Changing an antibody Fv against a Jiella RelE/ParE family toxin

The target is a type II toxin-antitoxin system RelE/ParE family toxin from Jiella, possibly one domain of it: MKRIVWETKALREFDEALSYLAARNEQAALALEKRISDAIALLARNSIGRPTRSAGVRQKLVLRTSYCVHYRIVGSDLVVLDVRHQRRKDPVEGS

The starting Fv, numbered sequentially along each chain: VH: QVQLQQSDAELVKPGASVKISCKASGYTFTDDTMHWVKQKPEQGLEWIGYIDPGSGDTKYNEKFKGKATLTADKSSSTAYMQLNSLTSEDSAVYFCKMYASTYWGQGTTLTVSS VL: DIVMTQSQKFMSTSLGNRVSVTCKASQNVVIYFAWFQQKPGQSPKTLIYSAKNRASGVPDRFTGSGSGTDFTLTINNVQSEDLAEYFCQQYYDEAWTFGGGTKLEIK

Computed backbone of the complex, before any changes:
């Protein structure tokens, strides 16, 4: 199981996302917090994220949220690079 | 709104068992874990463990393995903690709390007295 | 287990002052950190979750700051109802741990 390391940008983004939700729905903010923690813990056991265009950078859509985690494996570390709100794309057939 | 209603205070003799309840409302009971915390005067707060009511999975603090048993009843949205082989060291206030809430149960005072 | 240390067991202040309660985690807990207030005979009341977010109904004179290992609860304009014990908690690990508490006294 890899050690989880948060980059400053990722921590700031996560903190901002939680603050945004907290102002609107306290339970939703805490639920997001749990789902991000659970997703990262799973990635630290088994990196199931998808590759990206940036070499070594992987991504994982956090289920039942609108958030995506970008990360890198560096030796025994899982480095969390960012936590971003993923804008929903319109269905192709309906456009 | 999340509400956690615990059972009434208990006065019991050493060696007995007690079962403390925590009835949950204001959310889907199986969507989150229920945690239990012990508080003694002057000794602070100790985490006992959790139960996931959806899966039945439990995790215990090593100090409470064999002492505490956590269960949940989905039909009544109620979590339970049974404490066995009671001694005076088990006299405390016990709280339930779900992970994704800022609300604590009101506490259940357990007094173990000969 | 992650050890949560509140180095001050007691603090004394006057009405209207600012006080800061500190808590140090033995490991990085990111922002999985809470402050709660407890008065005798009452259940804990969560003041701050996710290190800095005020719980519903908590006055804005309570602010949380910090991340990682060093966390601070600041109480501005201390009121008489703030006479209480303040505890920190990490919930980064599945096994929750709590600070030993800081009792705030008002002169």
């Amino acid at each position: 199981m890899k050690r989880i390391v948060w980059e400053t940008k990722a921590l700031r983004e996560f903190d901002e996302a939680l603050s945004y939700l907290a102002a609107r729905n306290e339970q939703a903010a805490l639920a997001l917090e749990k789902r991000i923690s659970d997703a990262i813990a799973l990635l630290a056991r088994n990196s199931i994220g998808r590759p990206t265009r940036s070499a070594g950078v992987r991504q994982k859509l956090v289920l039942r949220t609108s958030y995506c985690v970008h990360y890198r494996i560096v030796g025994s570390d899982l480095v969390v690079l960012d936590v971003r709100h993923q804008r929903r794309k319109d269905p192709v057939e309906g456009s | 709104q999340v509400q956690l209603q615990q059972s009434d205070a208990e006065l019991v003799k050493p060696g007995a068992s007690v079962k403390i309840s925590c009835k949950a409302s204001g959310y889907t009971f199986t969507d989150d874990t229920m945690h239990w915390v012990k508080q003694k005067p002057e000794q602070g707060l100790e985490w006992i463990g959790y139960i996931d009511p959806g899966s039945g999975d439990t995790k215990y603090n090593e100090k409470f393995k064999g002492k505490a048993t956590l269960t949940a009843d989905k039909s009544s949205s109620t979590a339970y903690m049974q404490l066995n082989s009671l001694t005076s060291e088990d006299s405390a206030v016990y709280f339930c709390k779900m992970y994704a809430s800022t609300y604590w149960g009101q506490g259940t005072t357990l007094t173990v007295s000969s | 287990d992650i050890v949560m240390t509140q180095s001050q067991k007691f603090m004394s202040t006057s009405l209207g002052n600012r006080v800061s309660v500190t808590c140090k985690a033995s490991q990085n807990v990111v922002i999985y950190f809470a402050w709660f207030q407890q008065k005798p005979g009452q259940s804990p009341k969560t003041l701050i979750y996710s290190a800095k977010n005020r719980a519903s109904g908590v006055p804005d004179r309570f602010t949380g700051s910090g991340s990682g290992t060093d966390f601070t609860l600041t109480i501005n304009n201390v009121q008489s109802e703030d006479l209480a014990e303040y505890f920190c908690q990490q919930y980064y690990d599945e096994a929750w741990t709590f600070g030993g508490g800081t009792k705030l006294e008002i002169k």

Every structure and every effect on binding described here comes from computation rather than experiment.

Q: Heavy S101, in CDR-H3, only grazes target L30. Is the predicted effect of heavy S101N on affinity positive, negative or null?

A: Strongly negative, and the starting design remains the incumbent. The variant cannot be placed on the target with confidence. Asparagine may be too large here, though so faint a contact explains little.

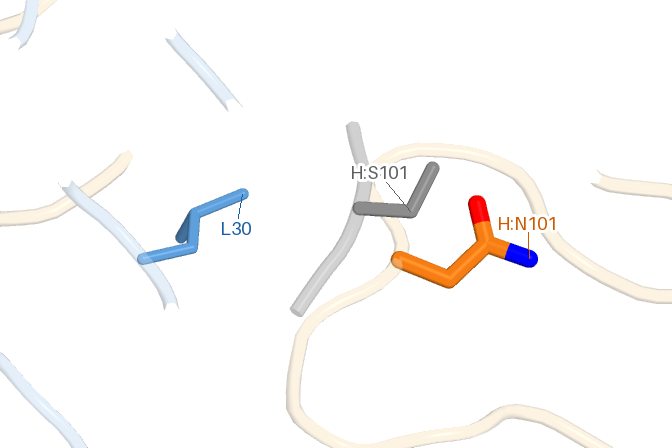
Heavy S101N beside target L30, with the old side chain gray, the new one orange and the target's residues blue. In every panel, a dashed line is a polar contact in that particular model; the description keeps to bonds found in a majority of the models.

Q: Heavy D32 in CDR-H1 brushes target K34, and light V30 in CDR-L1 rests on target W6. Should we worry about binding with heavy D32I + light V30Y?

A: Yes, it is predicted to worsen greatly, and no reliable pose emerges. One change removes a negative charge near a lysine and the other adds bulk, but their effects cannot be separated here.

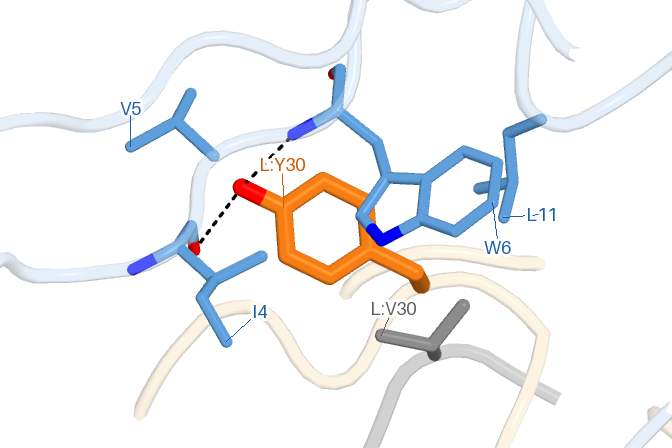
Light V30Y with target I4, V5, W6 and L11.

Q: Heavy Y99, in CDR-H3, lies against target K34. With heavy Y99D, does the binder become less sticky?

A: Yes, far less in the prediction, with no dependable pose. Aspartate might seem a natural partner for lysine, but it probably cannot replace a broad ring lying along the lysine's hydrocarbon stem.

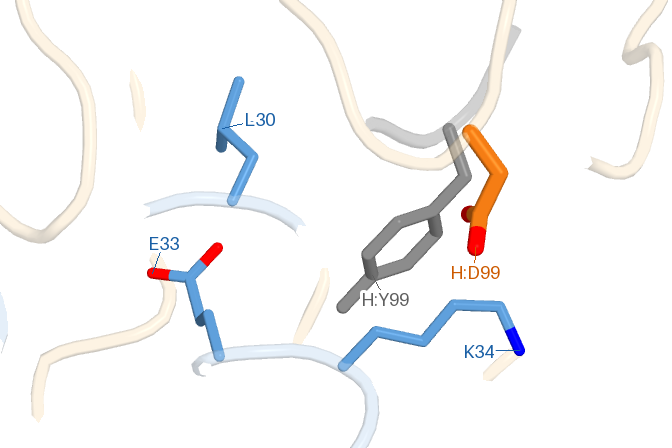
Heavy Y99D, laid onto the earlier design's pose, with target L30, E33 and K34.

Q: Heavy T102, in CDR-H3, touches and hydrogen-bonds to target E26. If heavy T102I goes in, is the complex more or less stable?

A: About equally stable in the model, so the incumbent stays. Isoleucine keeps the packing on E26 without the hydrogen bond, which suggests that the bond is dispensable.

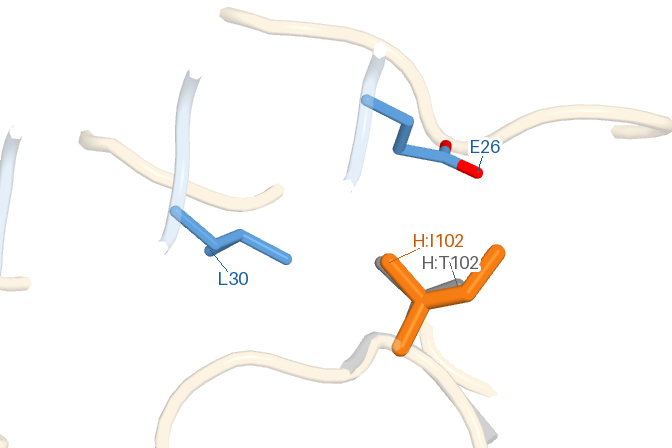
Heavy T102I with target E26 and L30.

Q: Light Y49, a framework residue, spreads across target A22, E26 and L30. Does light Y49N raise predicted affinity, lower it or leave it alone?

A: It lowers it sharply, and the pose becomes uncertain. A short polar amide presumably cannot cover the helical surface that the ring covers.

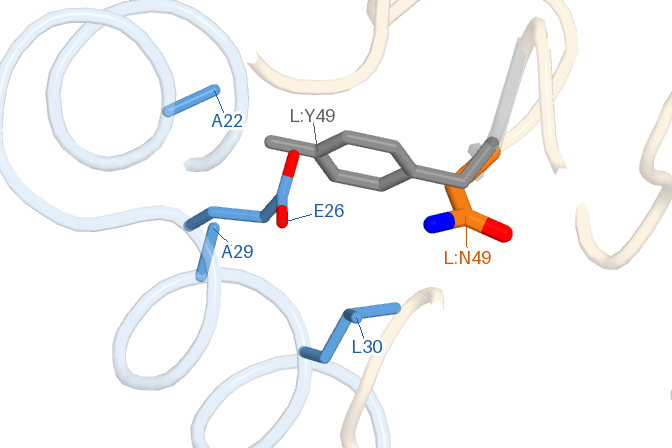
Light Y49N, laid onto the earlier design's pose, with target A22, E26, A29 and L30.

Q: Heavy D32 has only its glancing contact with target K34. Is heavy D32N alone a cause for concern?

A: Yes, binding is predicted to worsen. Asparagine makes no lasting contact with the target. It has nearly the shape of aspartate, so the lost attraction to K34 is the likely cause, and isoleucine lacks that charge too.

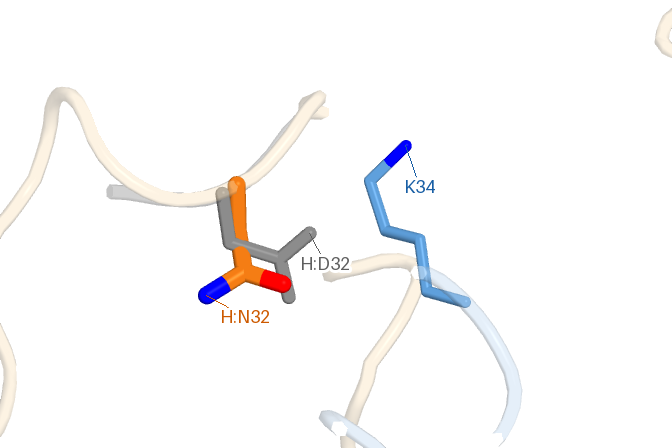
Heavy D32N with target K34.

Q: Light Y32, in CDR-L1, presses on target F14, E33 and S37 and hydrogen-bonds to the backbone of E33 and S37. Does light Y32V make the binder less sticky?

A: No, it is predicted to be stickier, and this variant becomes the incumbent. Valine keeps only the packing on F14 and E33, and light I31 loses target E33. However, light V30 now reaches target F14, light I31 target D15, and light Y91 target L30. The smaller side chain may let its neighbours settle closer.

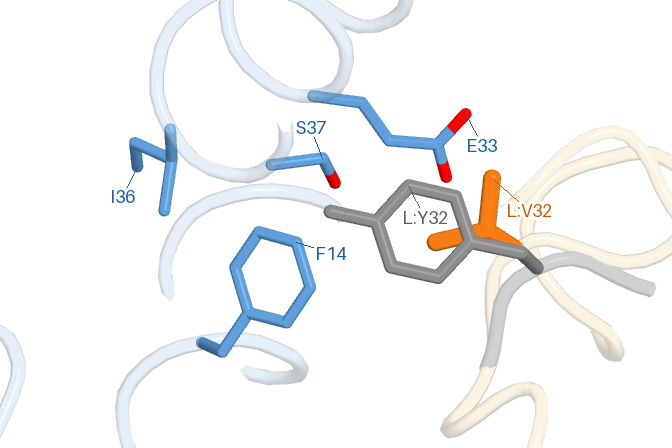
Light Y32V with target F14, E33, I36 and S37.

Q: Light I31, in CDR-L1, sits against target F14 and D15. Would light I31Y make the complex more or less stable?

A: Much less stable, by prediction. Tyrosine touches L11 and D15 but loses F14. Its long ring probably fits poorly where isoleucine nestles against the phenylalanine.

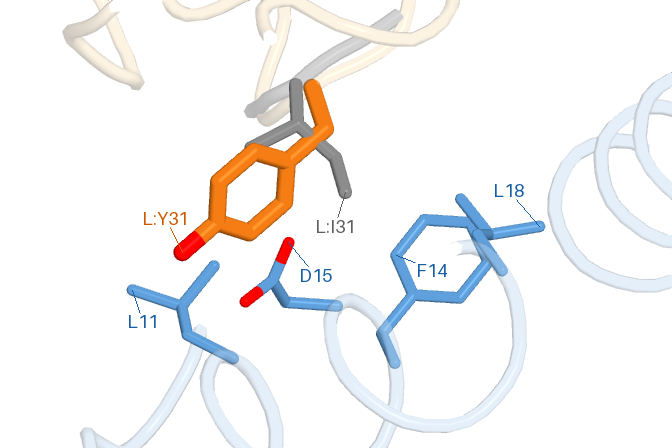
Light I31Y with target L11, F14, D15 and L18.

Q: Light E94, in CDR-L3, has no persistent contact with the target. Is the computed effect of light E94Q on affinity positive, negative or null?

A: Positive, and the change is carried forward. Glutamine makes no persistent contact either, although heavy T33 now meets target K34. The contacts hardly explain the gain, but removing a negative charge may ease repulsion from target D38.

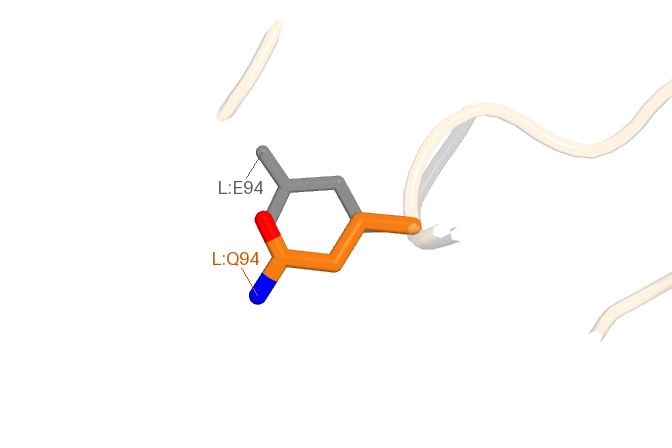
Light E94Q, with no target residue close enough to be drawn.

Q: Heavy A100 in CDR-H3 packs against target L30 and A31. Light Y91 in CDR-L3 touches target L30 and E33 and hydrogen-bonds to E33. Should we worry about heavy A100S + light Y91R?

A: No, the pair is predicted to enhance binding, and both changes join the incumbent. Serine keeps alanine's packing and adds a hydrogen bond to the backbone of A31, while arginine forms a salt bridge with E33. Heavy Y99 now also touches and hydrogen-bonds to target E33, and light Q94 hydrogen-bonds to target D38. Better polar pairing plausibly helps, but neither change can take the credit alone.

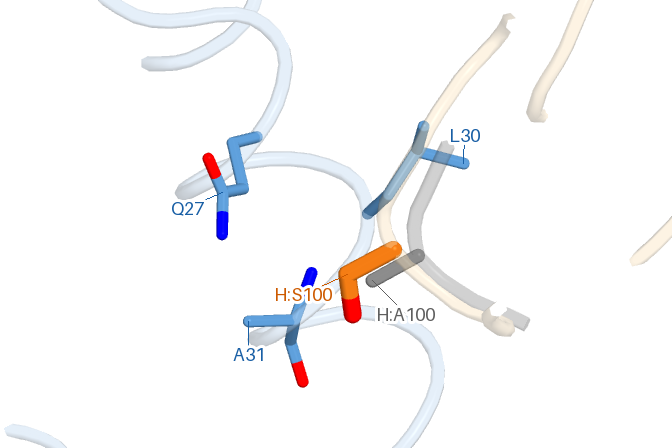
Heavy A100S with target Q27, L30 and A31.

Q: Light Q94 now has that hydrogen bond to target D38. With light Q94Y, is the binder less sticky?

A: No, it is predicted to be about equally sticky, and glutamine stays. Tyrosine holds no steady contact, so the bond seems to matter little. Both residues are uncharged, which fits the idea that shedding glutamate is what helps.

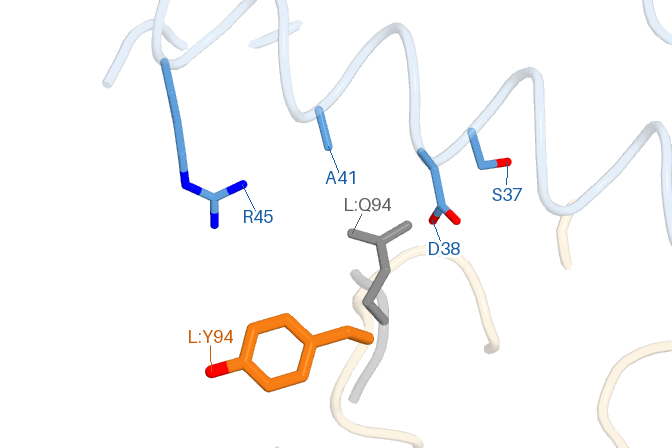
Light Q94Y with target S37, D38, A41 and R45.

Q: Light V32 contacts target F14 and E33, and light N53 in CDR-L2 rests on target A22. If light V32K + N53L go in, is the complex more or less stable?

A: Far less stable in the model. Lysine touches E33 and S37 and hydrogen-bonds to S37, but abandons F14. Leucine lies on L18 and S19 instead of A22. Light V30 also loses target F14, light I31 loses target D15, and heavy Y99 stops packing on target E33. A long charged residue may unsettle CDR-L1, though leucine could share the blame.

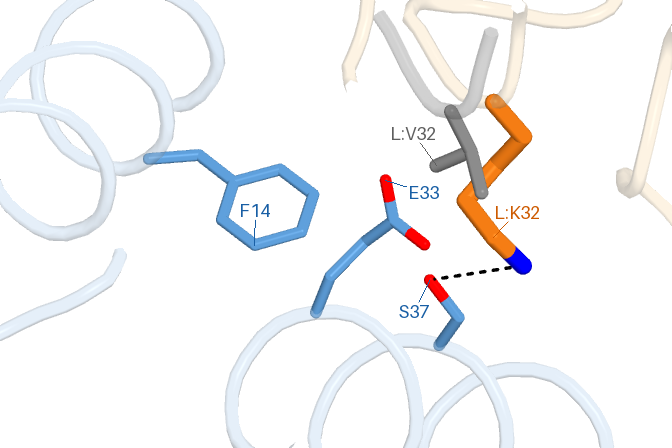
Light V32K with target F14, E33 and S37.

Q: Light V30 packs against target W6 and F14, and light Y92 in CDR-L3 hydrogen-bonds to W6. Is the expected effect of light V30Y + Y92L on affinity positive, negative or null?

A: Essentially null, so neither is kept. The new tyrosine lies on I4 and W6 and hydrogen-bonds to the I4 backbone, while leucine merely skims S37. Heavy D32 gains a salt bridge to target K34 as heavy T33 loses that residue. Light S50 gains a backbone hydrogen bond with target E33, but light D93 comes near the like-charged target D38. Gains and losses may cancel. V30Y is tolerated in this setting, which casts some suspicion on heavy D32I in the earlier pairing.

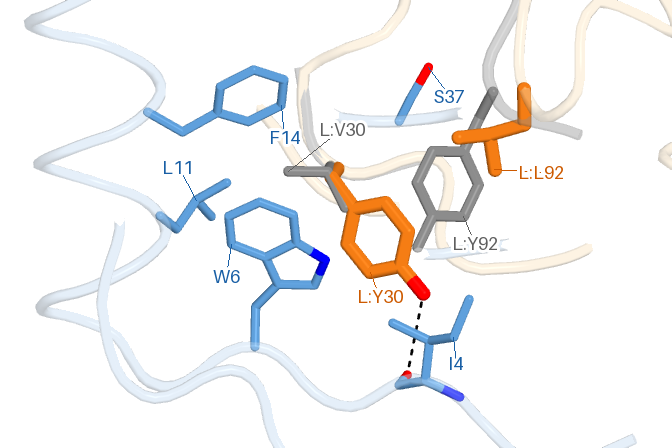
Light V30Y + Y92L with target I4, W6, L11, F14 and S37.

Q: Heavy Y99 now lies against target E33 and K34 and hydrogen-bonds to E33. Is heavy Y99K anything to worry about?

A: Yes, binding is predicted to be much weaker. Lysine still touches K34 and forms a salt bridge with D38, but lets go of E33. Heavy T33 loses target K34, and light Q94 loses its bond to target D38. Since both aspartate and lysine fare badly, the site probably needs tyrosine's shape more than a charge.

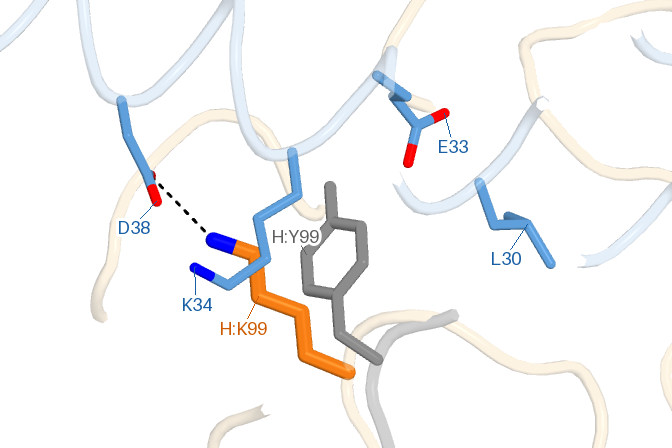
Heavy Y99K with target L30, E33, K34 and D38.

Q: Heavy T33 in CDR-H1 touches target K34. Heavy S100 sits on target L30 and A31 and hydrogen-bonds to the A31 backbone. Does heavy T33D + S100A make the binder less sticky?

A: No, it is about as sticky in the prediction, and the incumbent stands. Aspartate adds a salt bridge to K34, while alanine keeps the packing and loses the hydrogen bond. These may offset each other, or both may matter little.

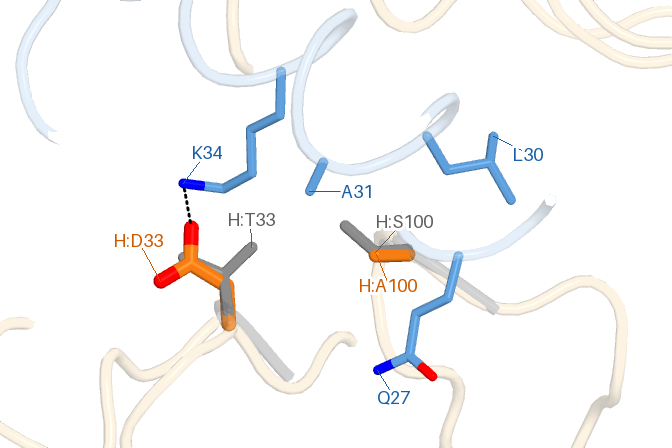
Heavy T33D + S100A with target Q27, L30, A31 and K34.

Q: Light I31 now contacts target L11, F14, D15 and L18, and light V32 contacts target F14 and E33. Would light I31H + V32N leave the complex more or less stable?

A: About equally stable, as modelled, so neither is adopted. Histidine holds F14, D15 and L18 and hydrogen-bonds to the L11 backbone. Asparagine leaves F14 but stays on E33, hydrogen-bonding to its backbone and to S37. Compact polar residues seem acceptable here, perhaps because histidine, unlike tyrosine, keeps F14 covered.

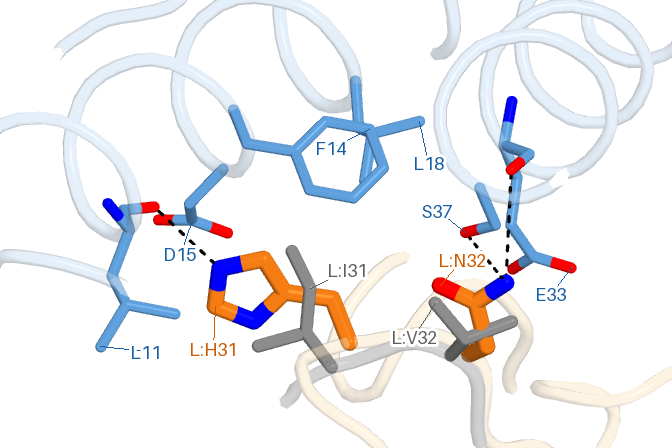
Light I31H + V32N with target L11, F14, D15, L18, E33 and S37.

Q: Light N53 rests on target A22, and light Y92 hydrogen-bonds to target W6. Does light N53V + Y92W raise predicted affinity, lower it or leave it alone?

A: It leaves it about the same, and the incumbent stays. Valine only grazes S19 and A22, while tryptophan trades the W6 bond for packing on I4, S37 and I40. Heavy D32 gains a salt bridge to target K34, light V32 reaches target S37, and light S50 gains a backbone hydrogen bond with target E33. Heavy T33 loses target K34, and light K52 loses its bond to target S19. These exchanges appear to balance.

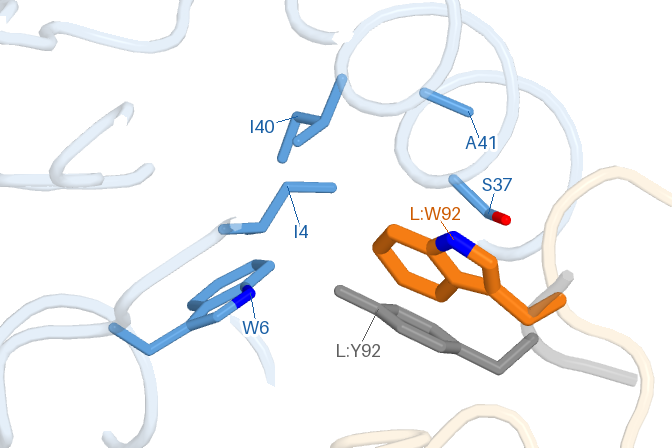
Light Y92W with target I4, W6, S37, I40 and A41.

The best design overall carries heavy A100S and light Y32V + Y91R + E94Q. It has a confidently modelled interface and is predicted to bind far better than the start: VH: QVQLQQSDAELVKPGASVKISCKASGYTFTDDTMHWVKQKPEQGLEWIGYIDPGSGDTKYNEKFKGKATLTADKSSSTAYMQLNSLTSEDSAVYFCKMYSSTYWGQGTTLTVSS VL: DIVMTQSQKFMSTSLGNRVSVTCKASQNVVIVFAWFQQKPGQSPKTLIYSAKNRASGVPDRFTGSGSGTDFTLTINNVQSEDLAEYFCQQRYDQAWTFGGGTKLEIK

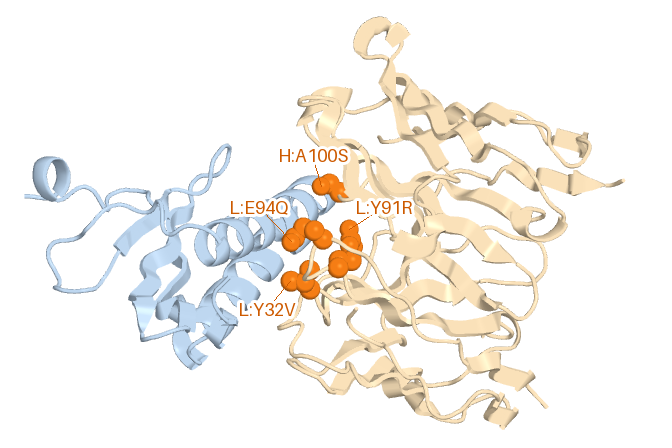
The final complex, with the target pale blue, the binder pale orange and the side chains that differ from the start as orange spheres.

Against this target, the predictions favor tyrosine at light 49, across target A22, E26 and L30, and at heavy 99, against target E33 and K34. They favor compact residues at light 31 and 32 that keep target F14 covered, aspartate at heavy 32 near target K34, and an uncharged residue at light 94 near target D38. Arginine at light 91, paired with target E33, is favored together with serine at heavy 100, against target L30 and A31. Light K52 also pairs with target D15 in the final model, though its importance is untested.

Heavy 102 and light 92 appear more forgiving, the latter only as judged from paired changes. The predictions argue against a charge at heavy 99, asparagine at light 49, heavy 32 or heavy 101, tyrosine at light 31, and light V32K combined with N53L. Overall they favor close fit on the target's helices, and a new salt bridge or hydrogen bond does not by itself bring a predicted gain.